Editing a minibinder against a Lachnospiraceae DUF1062 protein

The target was a DUF1062 domain-containing protein from Lachnospiraceae.

Target sequence: MSCLRKSEYRIEPTESYRILRNCSGCGEKRSYVNTGNFRVNANGRRIDVWLIYQCEKCKHTYNLTIMERVRPEEIPEETYKKFLANDKELAFQYGLDHMLMNRNRAEIERDKITYHICREEDCGDEIESLSGECVVVSNPYEVKVRADKLLAEIFEVSRSKVRQMEKEGEVSQLPKYVGKEMEVQCQKIN

Starting binder sequence: QKYNSVEIDINGNLDDFLEFLSHFLKLGVKPQEFFIKKKDYTDEEKEIIKKLLEENGIKYVFVD

This is the structural model for those sequences.
């Protein structure tokens, strides 16, 4: 059951988590979307910084706390400039930060996220698909992705073909979703 | 380069505002606009703030 060679892939999100919360404008629970915009407030000698989220339907705002009552000199100068510039990469990174979400008690949604599949560079440019090896997929942000859909993209075949390959034992039994990591044994057919 | 508006809520203390502005200017960036809560500043203090911000090319709005 050991794999002789591994083809390694990583799920890389291309958008941040949405936040599920009650929306006072809609009167019900709604998905809030990361706007990529920061709000900076100076109160006395202290700075507050939020990342702004908006209800996907009515645009009611929710402010995710980044920093609370910090002295300006405690903020690294380049980070401060990025807040002031609405730096999209920084906003994206915060929007994927599980510890930050937990600190805010934010309920994140993992199933409305676009992503790319990145092949690990140490596998090189060689053809490694279906060579009697295993496929390892890492999903550190735990994006909710169907395992058959992911393999269909990796193998460049239909999802129906992936399900057929599973039935016929060409790939090991798949979970419904990828999870944090997925390992799939593949048998070379051709 | 687009920058955020910075909301200033300083409890009628001009010295705190001046200290904030001094530090902010050292960043070498221009904010899009300051929103300054006006209720704790005298008319004289507001004129000092306006003059300083205008001299530094900073847009502002005094708000309730």
């Amino acid at each position: 059951m050991s794999c002789l060679r591994k083809s390694e892939y990583r799920i890389e999100p291309t958008e941040s988590y949405r936040i599920l919360r009650n929306c006072s404008g809609c009167g019900e629970k709604r998905s809030y979307v990361n706007t990529g915009n920061f709000r900076v407030n100076a109160n006395g000698r202290r700075i507050d910084v939020w990342l702004i989220y908006q209800c996907e339907k009515c645009k009611h705002t929710y402010n995710l706390t980044i920093m609370e009552r910090v002295r300006p000199e405690e903020i690294p100068e380049e980070t401060y400039k990025k807040f002031l510039a609405n730096d999209k990469e920084l906003a994206f990174q915060y929007g994927l930060d599980h510890m930050l979400m937990n600190r805010n008690r934010a309920e994140i949604e993992r199933d409305k996220i676009t992503y790319h599949i990145c092949r690990e560079e140490d596998c090189g440019d060689e053809i490694e698909s279906l060579s009697g090896e295993c496929v390892v997929v890492s999903n550190p942000y735990e994006v909710k992705v169907r395992a058959d859909k992911l393999l269909a993209e990796i193998f460049e075949v239909s999802r129906s073909k992936v399900r057929q390959m599973e039935k016929e034992g060409e790939v090991s039994q798949l979970p419904k979703y990828v999870g944090k990591e997925m390992e799939v044994q593949c048998q070379k057919i051709n | 380069q687009k920058y955020n508006s910075v909301e200033i809520d300083i409890n009628g203390n001009l010295d705190d505002f001046l200290e904030f502005l001094s530090h902010f200017l050292k960043l070498g960036v221009k904010p899009q606009e300051f929103f300054i809560k006006k209720k704790d500043y005298t008319d004289e203090e507001k004129e000092i703030i306006k003059k300083l911000l205008e001299e530094n090319g900073i847009k502002y709005v005094f708000v309730d």

All structures and binding effects described here were predicted by computer, not measured.

The first variant made the binder edits K2R and F20M. Loop residue K2 had grazed target L84 and A85, while F20, in the first helix, lay against target A42 and I47. Predicted affinity was far lower. No reliable pose emerged, so contacts could not explain the loss.

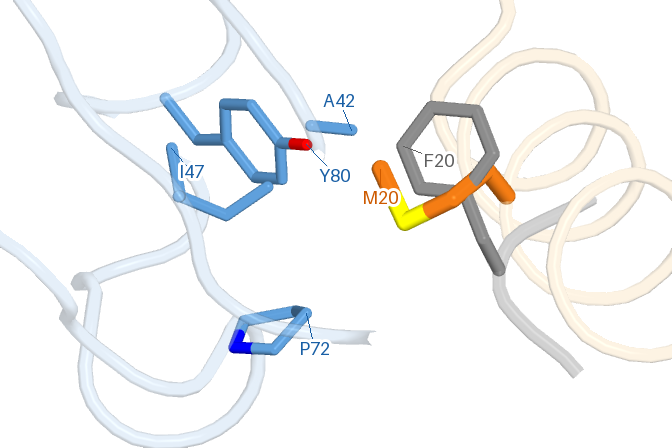
F20M near target A42, I47, P72 and Y80, with the old side chain gray, the new one orange and target residues blue. Throughout, dashed lines are the polar contacts of just the one model drawn; only those that persist from model to model count as bonds in the text.

E7P changed a first-strand glutamate that formed a salt bridge with target R39, touched N41 and made backbone hydrogen bonds with V40 and A42. The edit was computed to be unfavorable. The binder shifted and P7 only brushed V40, probably because proline lacks both the charge and the backbone NH used in strand pairing.

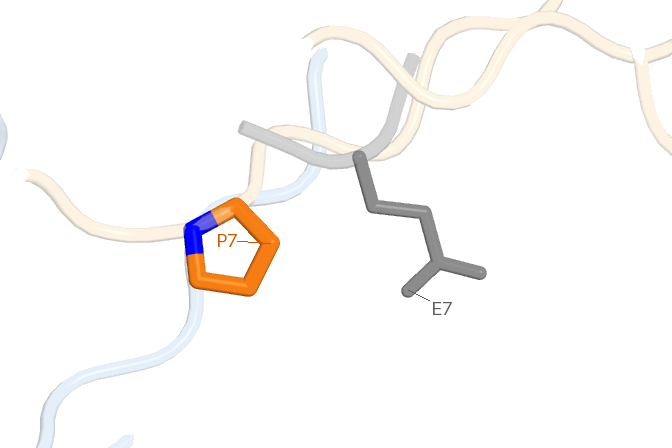
E7P, with the old binder overlaid on the new pose.

Y3N and E7L replaced that same glutamate and a loop tyrosine resting on target L84 and A85. Together they were predicted to impair binding. N3 traded that packing for a backbone hydrogen bond to target N86, and L7 kept its strand pairing without the salt bridge. Either loss could have mattered.

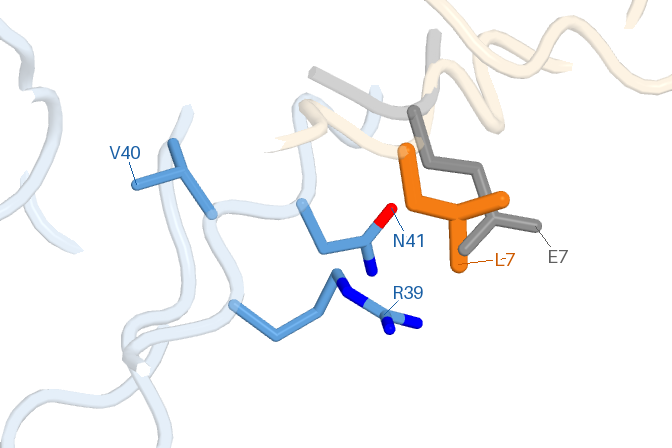
E7L beside target R39, V40 and N41.

N4Q came with E19W. Loop residue N4 had hydrogen-bonded to target F38, F83, L84 and N86, and helical E19 had formed a salt bridge with target R45. The predicted effect was strongly negative. Q4 merely touched N86, while W19 lay against target R45 and P72. Packing apparently could not replace the lost polar bonds.

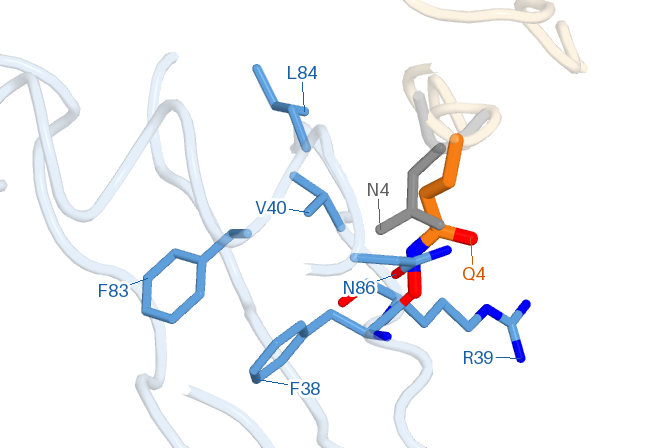
N4Q among target F38, R39, V40, F83, L84 and N86.

E19Q and L27I both fell in the first helix, where E19 paired with target R45 and L27 contacted target E77, Y80 and K81. Predicted affinity was much lower. Without a dependable pose, the cause remained unclear.

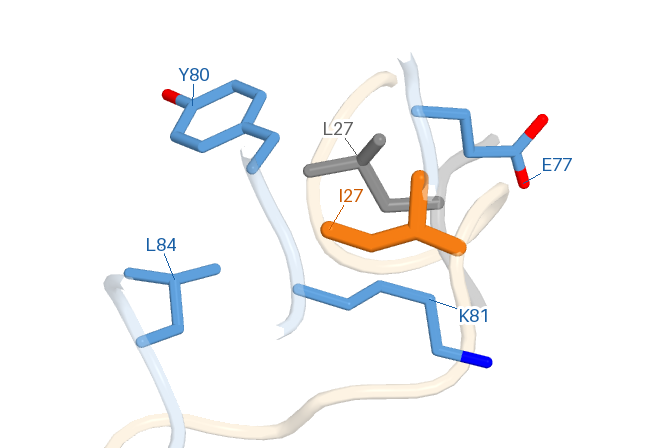
L27I near target E77, Y80, K81 and L84.

S5G removed a loop side chain that only skimmed target V40. This was computed to be highly unfavorable. G5 made no stable contact, the pose moved, and binder Y3 left target L84 and A85. Added flexibility may have unsettled this particular loop arrangement.

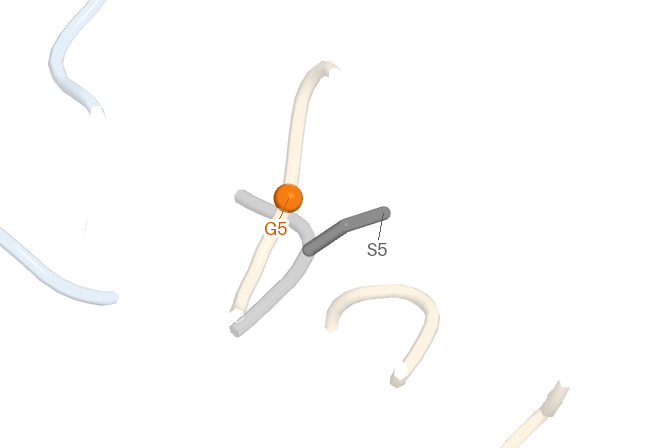
S5G in the binder loop.

N11Y and F24I changed a strand residue with no lasting target contact and a helix residue touching target L84. The pair was predicted to improve binding, and this variant became the working design. Y11 lay against target N41 and N43 and bonded to the A42 backbone, while I24 still touched L84. The strand appeared to slide by two residues: binder D9 now paired with target V40 and A42, and binder V6 took up the backbone bond to L84. The tyrosine may have favored this register, although neither edit was tried alone.

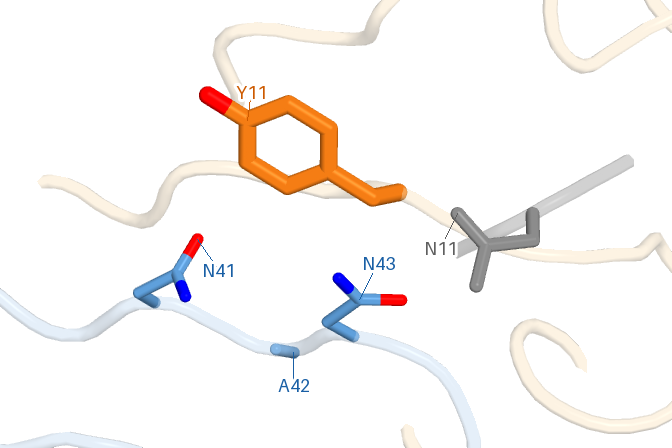
N11Y beside target N41, A42 and N43, with the old binder overlaid on the new pose.

V6H replaced the loop valine now nestled among target F38, R39, V40, F83 and L84. The predicted effect was large and negative. H6 held only a hydrogen bond to target N86, suggesting that its polar ring did not fit the recess.

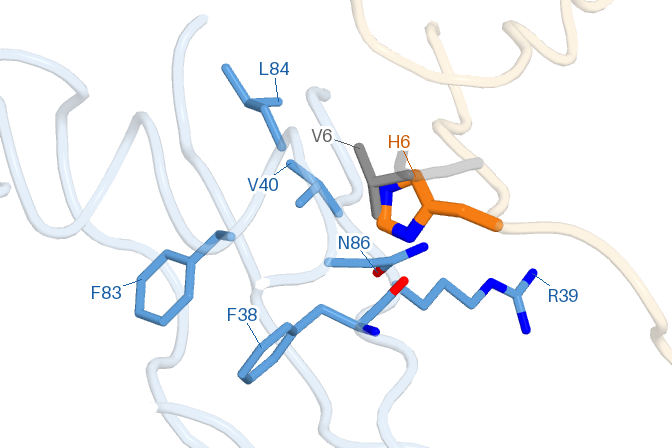
V6H among target F38, R39, V40, F83, L84 and N86.

F20Y added a hydroxyl to the ring resting on target A42 and I47. It was predicted to impair binding severely. Y20 kept both contacts and gained a hydrogen bond to target Y80, so the contacts did not explain the result. Partly burying the hydroxyl may have been costly.

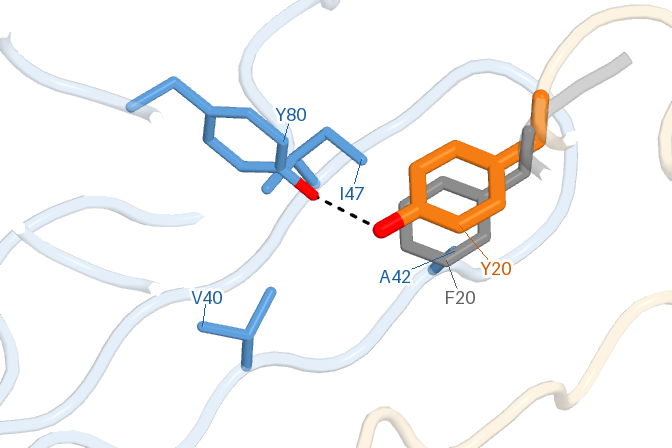
F20Y near target V40, A42, I47 and Y80.

S5L was combined with E7Y. S5 had touched target A85, while E7 had paired with the charge of target R39 and the backbone of V40. Predicted affinity was far lower. L5 made a backbone hydrogen bond to target N86 and Y7 kept the V40 bond, but the salt bridge disappeared and binder V6 lost target F38, R39 and V40. Both losses probably contributed.

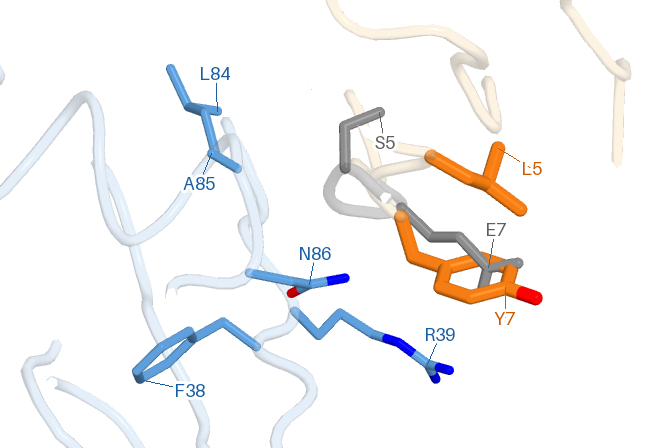
E7Y and S5L near target F38, R39, L84, A85 and N86.

I8V and F20L shrank a strand residue touching target V40 and the helix residue covering target A42 and I47. The combination was computed to be unfavorable. V8 still reached V40, but L20 lost I47. Trimming both side chains at once may have loosened the hydrophobic packing.

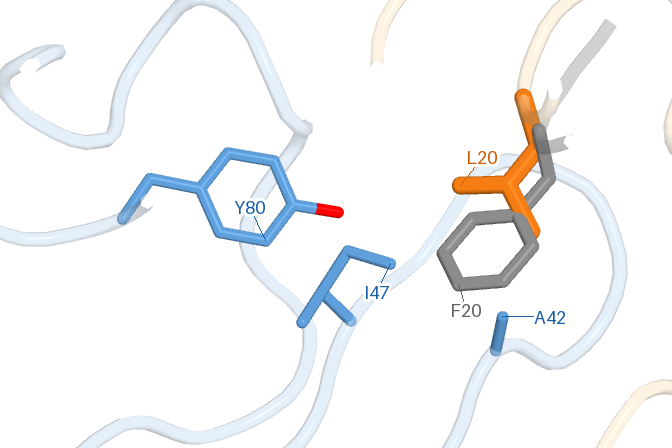
F20L near target A42, I47 and Y80.

D9E lengthened a strand aspartate that formed a salt bridge with target R39, touched N41 and paired with V40 and A42. The predicted effect was sharply negative. E9 kept the bridge and pairing but lost N41, and binder V6 lost its backbone bond to target L84 and its contact with R39 and V40. The extra methylene may have nudged the strand and adjoining loop out of place.

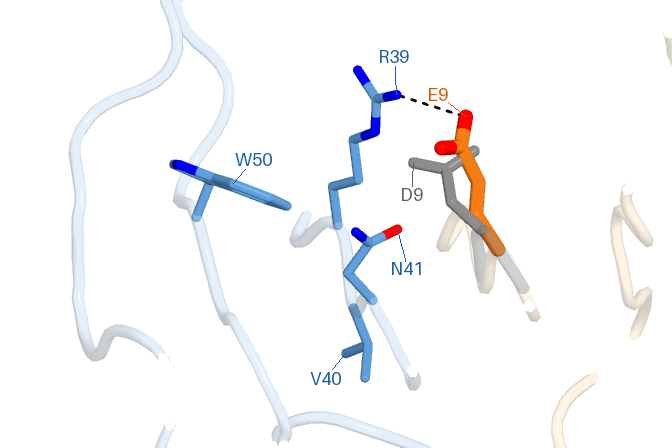
D9E beside target R39, V40, N41 and W50.

V6A shortened the valine surrounded by target F38, R39, V40, F83 and L84. Predicted affinity was higher, and the edit joined N11Y and F24I in the working design. A6 still touched F38 and L84 and kept the L84 backbone bond. Binder Q1 and Y3 gained backbone hydrogen bonds to target N37, and Y3 also to N86. The smaller side chain probably let the N-terminal loop settle closer.

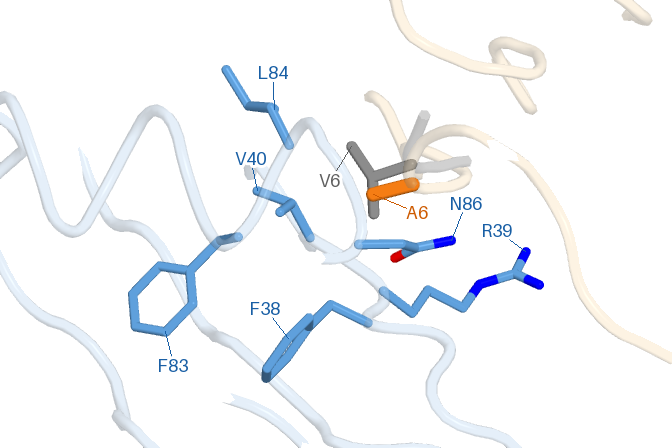
V6A among target F38, R39, V40, F83, L84 and N86.

S5G and F20L were then tried together. S5 now made a backbone hydrogen bond to target N86, and F20 still covered target A42 and I47. Predicted affinity was about unchanged, and the edits were not kept. G5 retained its bond, but L20 made only glancing contacts and the new Q1 and Y3 bonds vanished. The contacts did not show why these losses were tolerated.

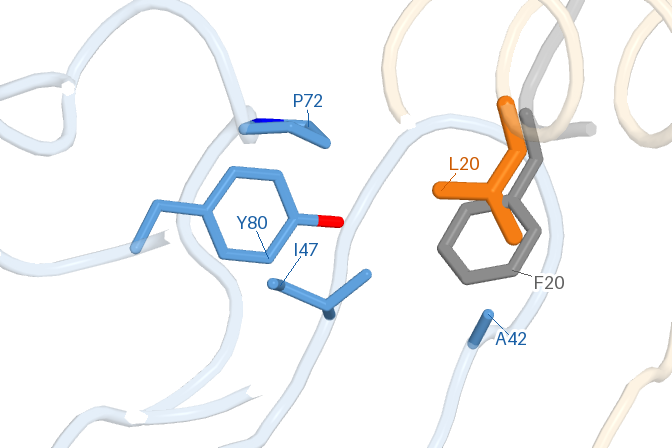
F20L near target A42, I47, P72 and Y80.

E7P was paired with K51S. E7 had engaged target R39 and the V40 backbone, whereas K51, in the second helix, had no persistent target contact. The variant was predicted to impair binding. P7 still touched R39 and bonded to V40, and S51 stayed off the interface, leaving the missing salt bridge as a likely cause.

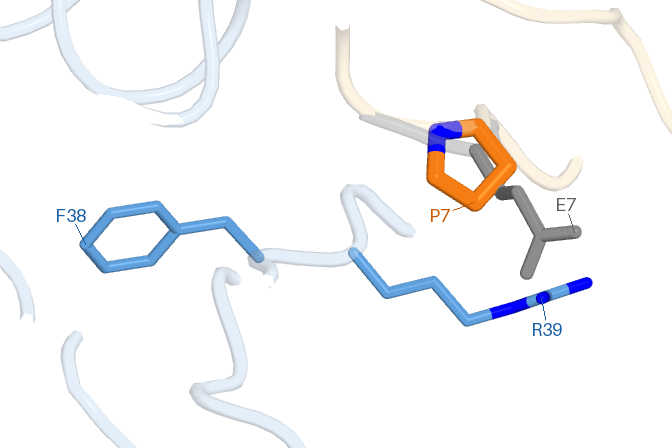
E7P beside target F38 and R39.

S5G and H23K altered the serine bonded to target N86 and a helix histidine lying against target Y80. The predicted effect was roughly neutral, so the working design stood. G5 and K23 preserved both contacts, presumably because the backbone bond needed no serine side chain and lysine's aliphatic stem could rest on the ring.

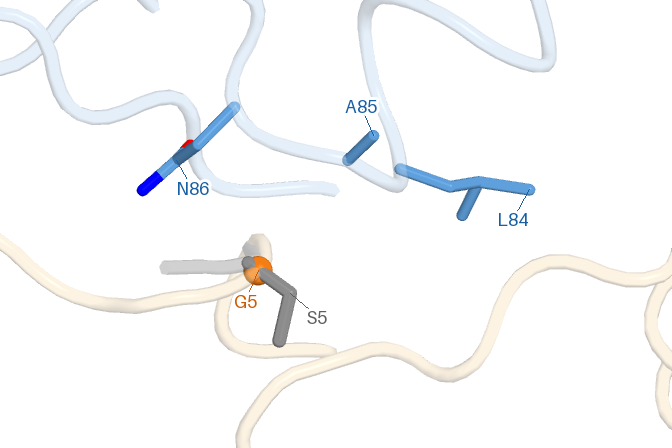
S5G near target L84, A85 and N86.

E7P alone again replaced the glutamate that engaged target R39 and V40. It was computed to be unfavorable, even without K51S. P7 kept the R39 packing and the V40 bond, but the salt bridge was gone and binder Y3 no longer lay against target N37. Lost charge, perhaps with proline's rigidity, was the likely reason.

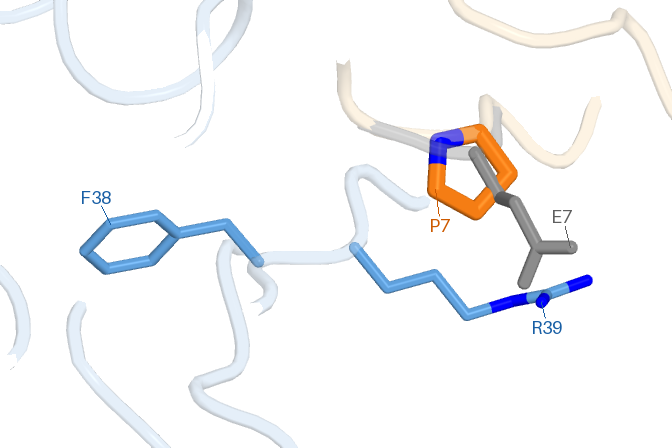
E7P with target F38 and R39.

The best design carried V6A, N11Y and F24I. Its predicted affinity was far higher than that of the starting binder, and its interface was modelled with confidence.

Final binder sequence: QKYNSAEIDIYGNLDDFLEFLSHILKLGVKPQEFFIKKKDYTDEEKEIIKKLLEENGIKYVFVD

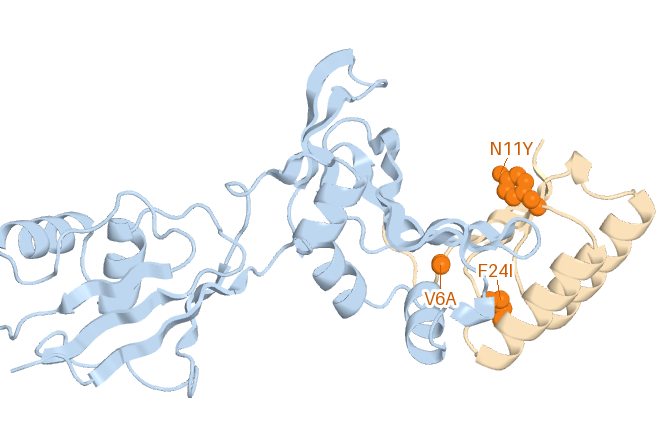
The final complex, with the target pale blue, the binder pale orange and side chains that differ from the start as orange spheres.

Overall, the predictions favored a binder strand paired with the backbone of target V40, A42 and G44. Along it, they favored acidic E7 and the shorter D9 beside target R39, I8 against V40, and Y11 over N41 and N43, though Y11 shared its credit with I24. At binder position 6, facing target F38 and L84, small alanine was preferred to valine.

On the helical side, the favored design placed binder F20 on target A42 and I47, and hydrophobic I24, L27 and V29 along the target helix bearing Y80, K81 and L84. Binder E19 paired with target R45, and position 23 accepted histidine or lysine against Y80. The predictions argued against removing the charge at binder position 7, lengthening the acid at 9, adding a hydroxyl at 20, or putting a bulky polar ring at 6.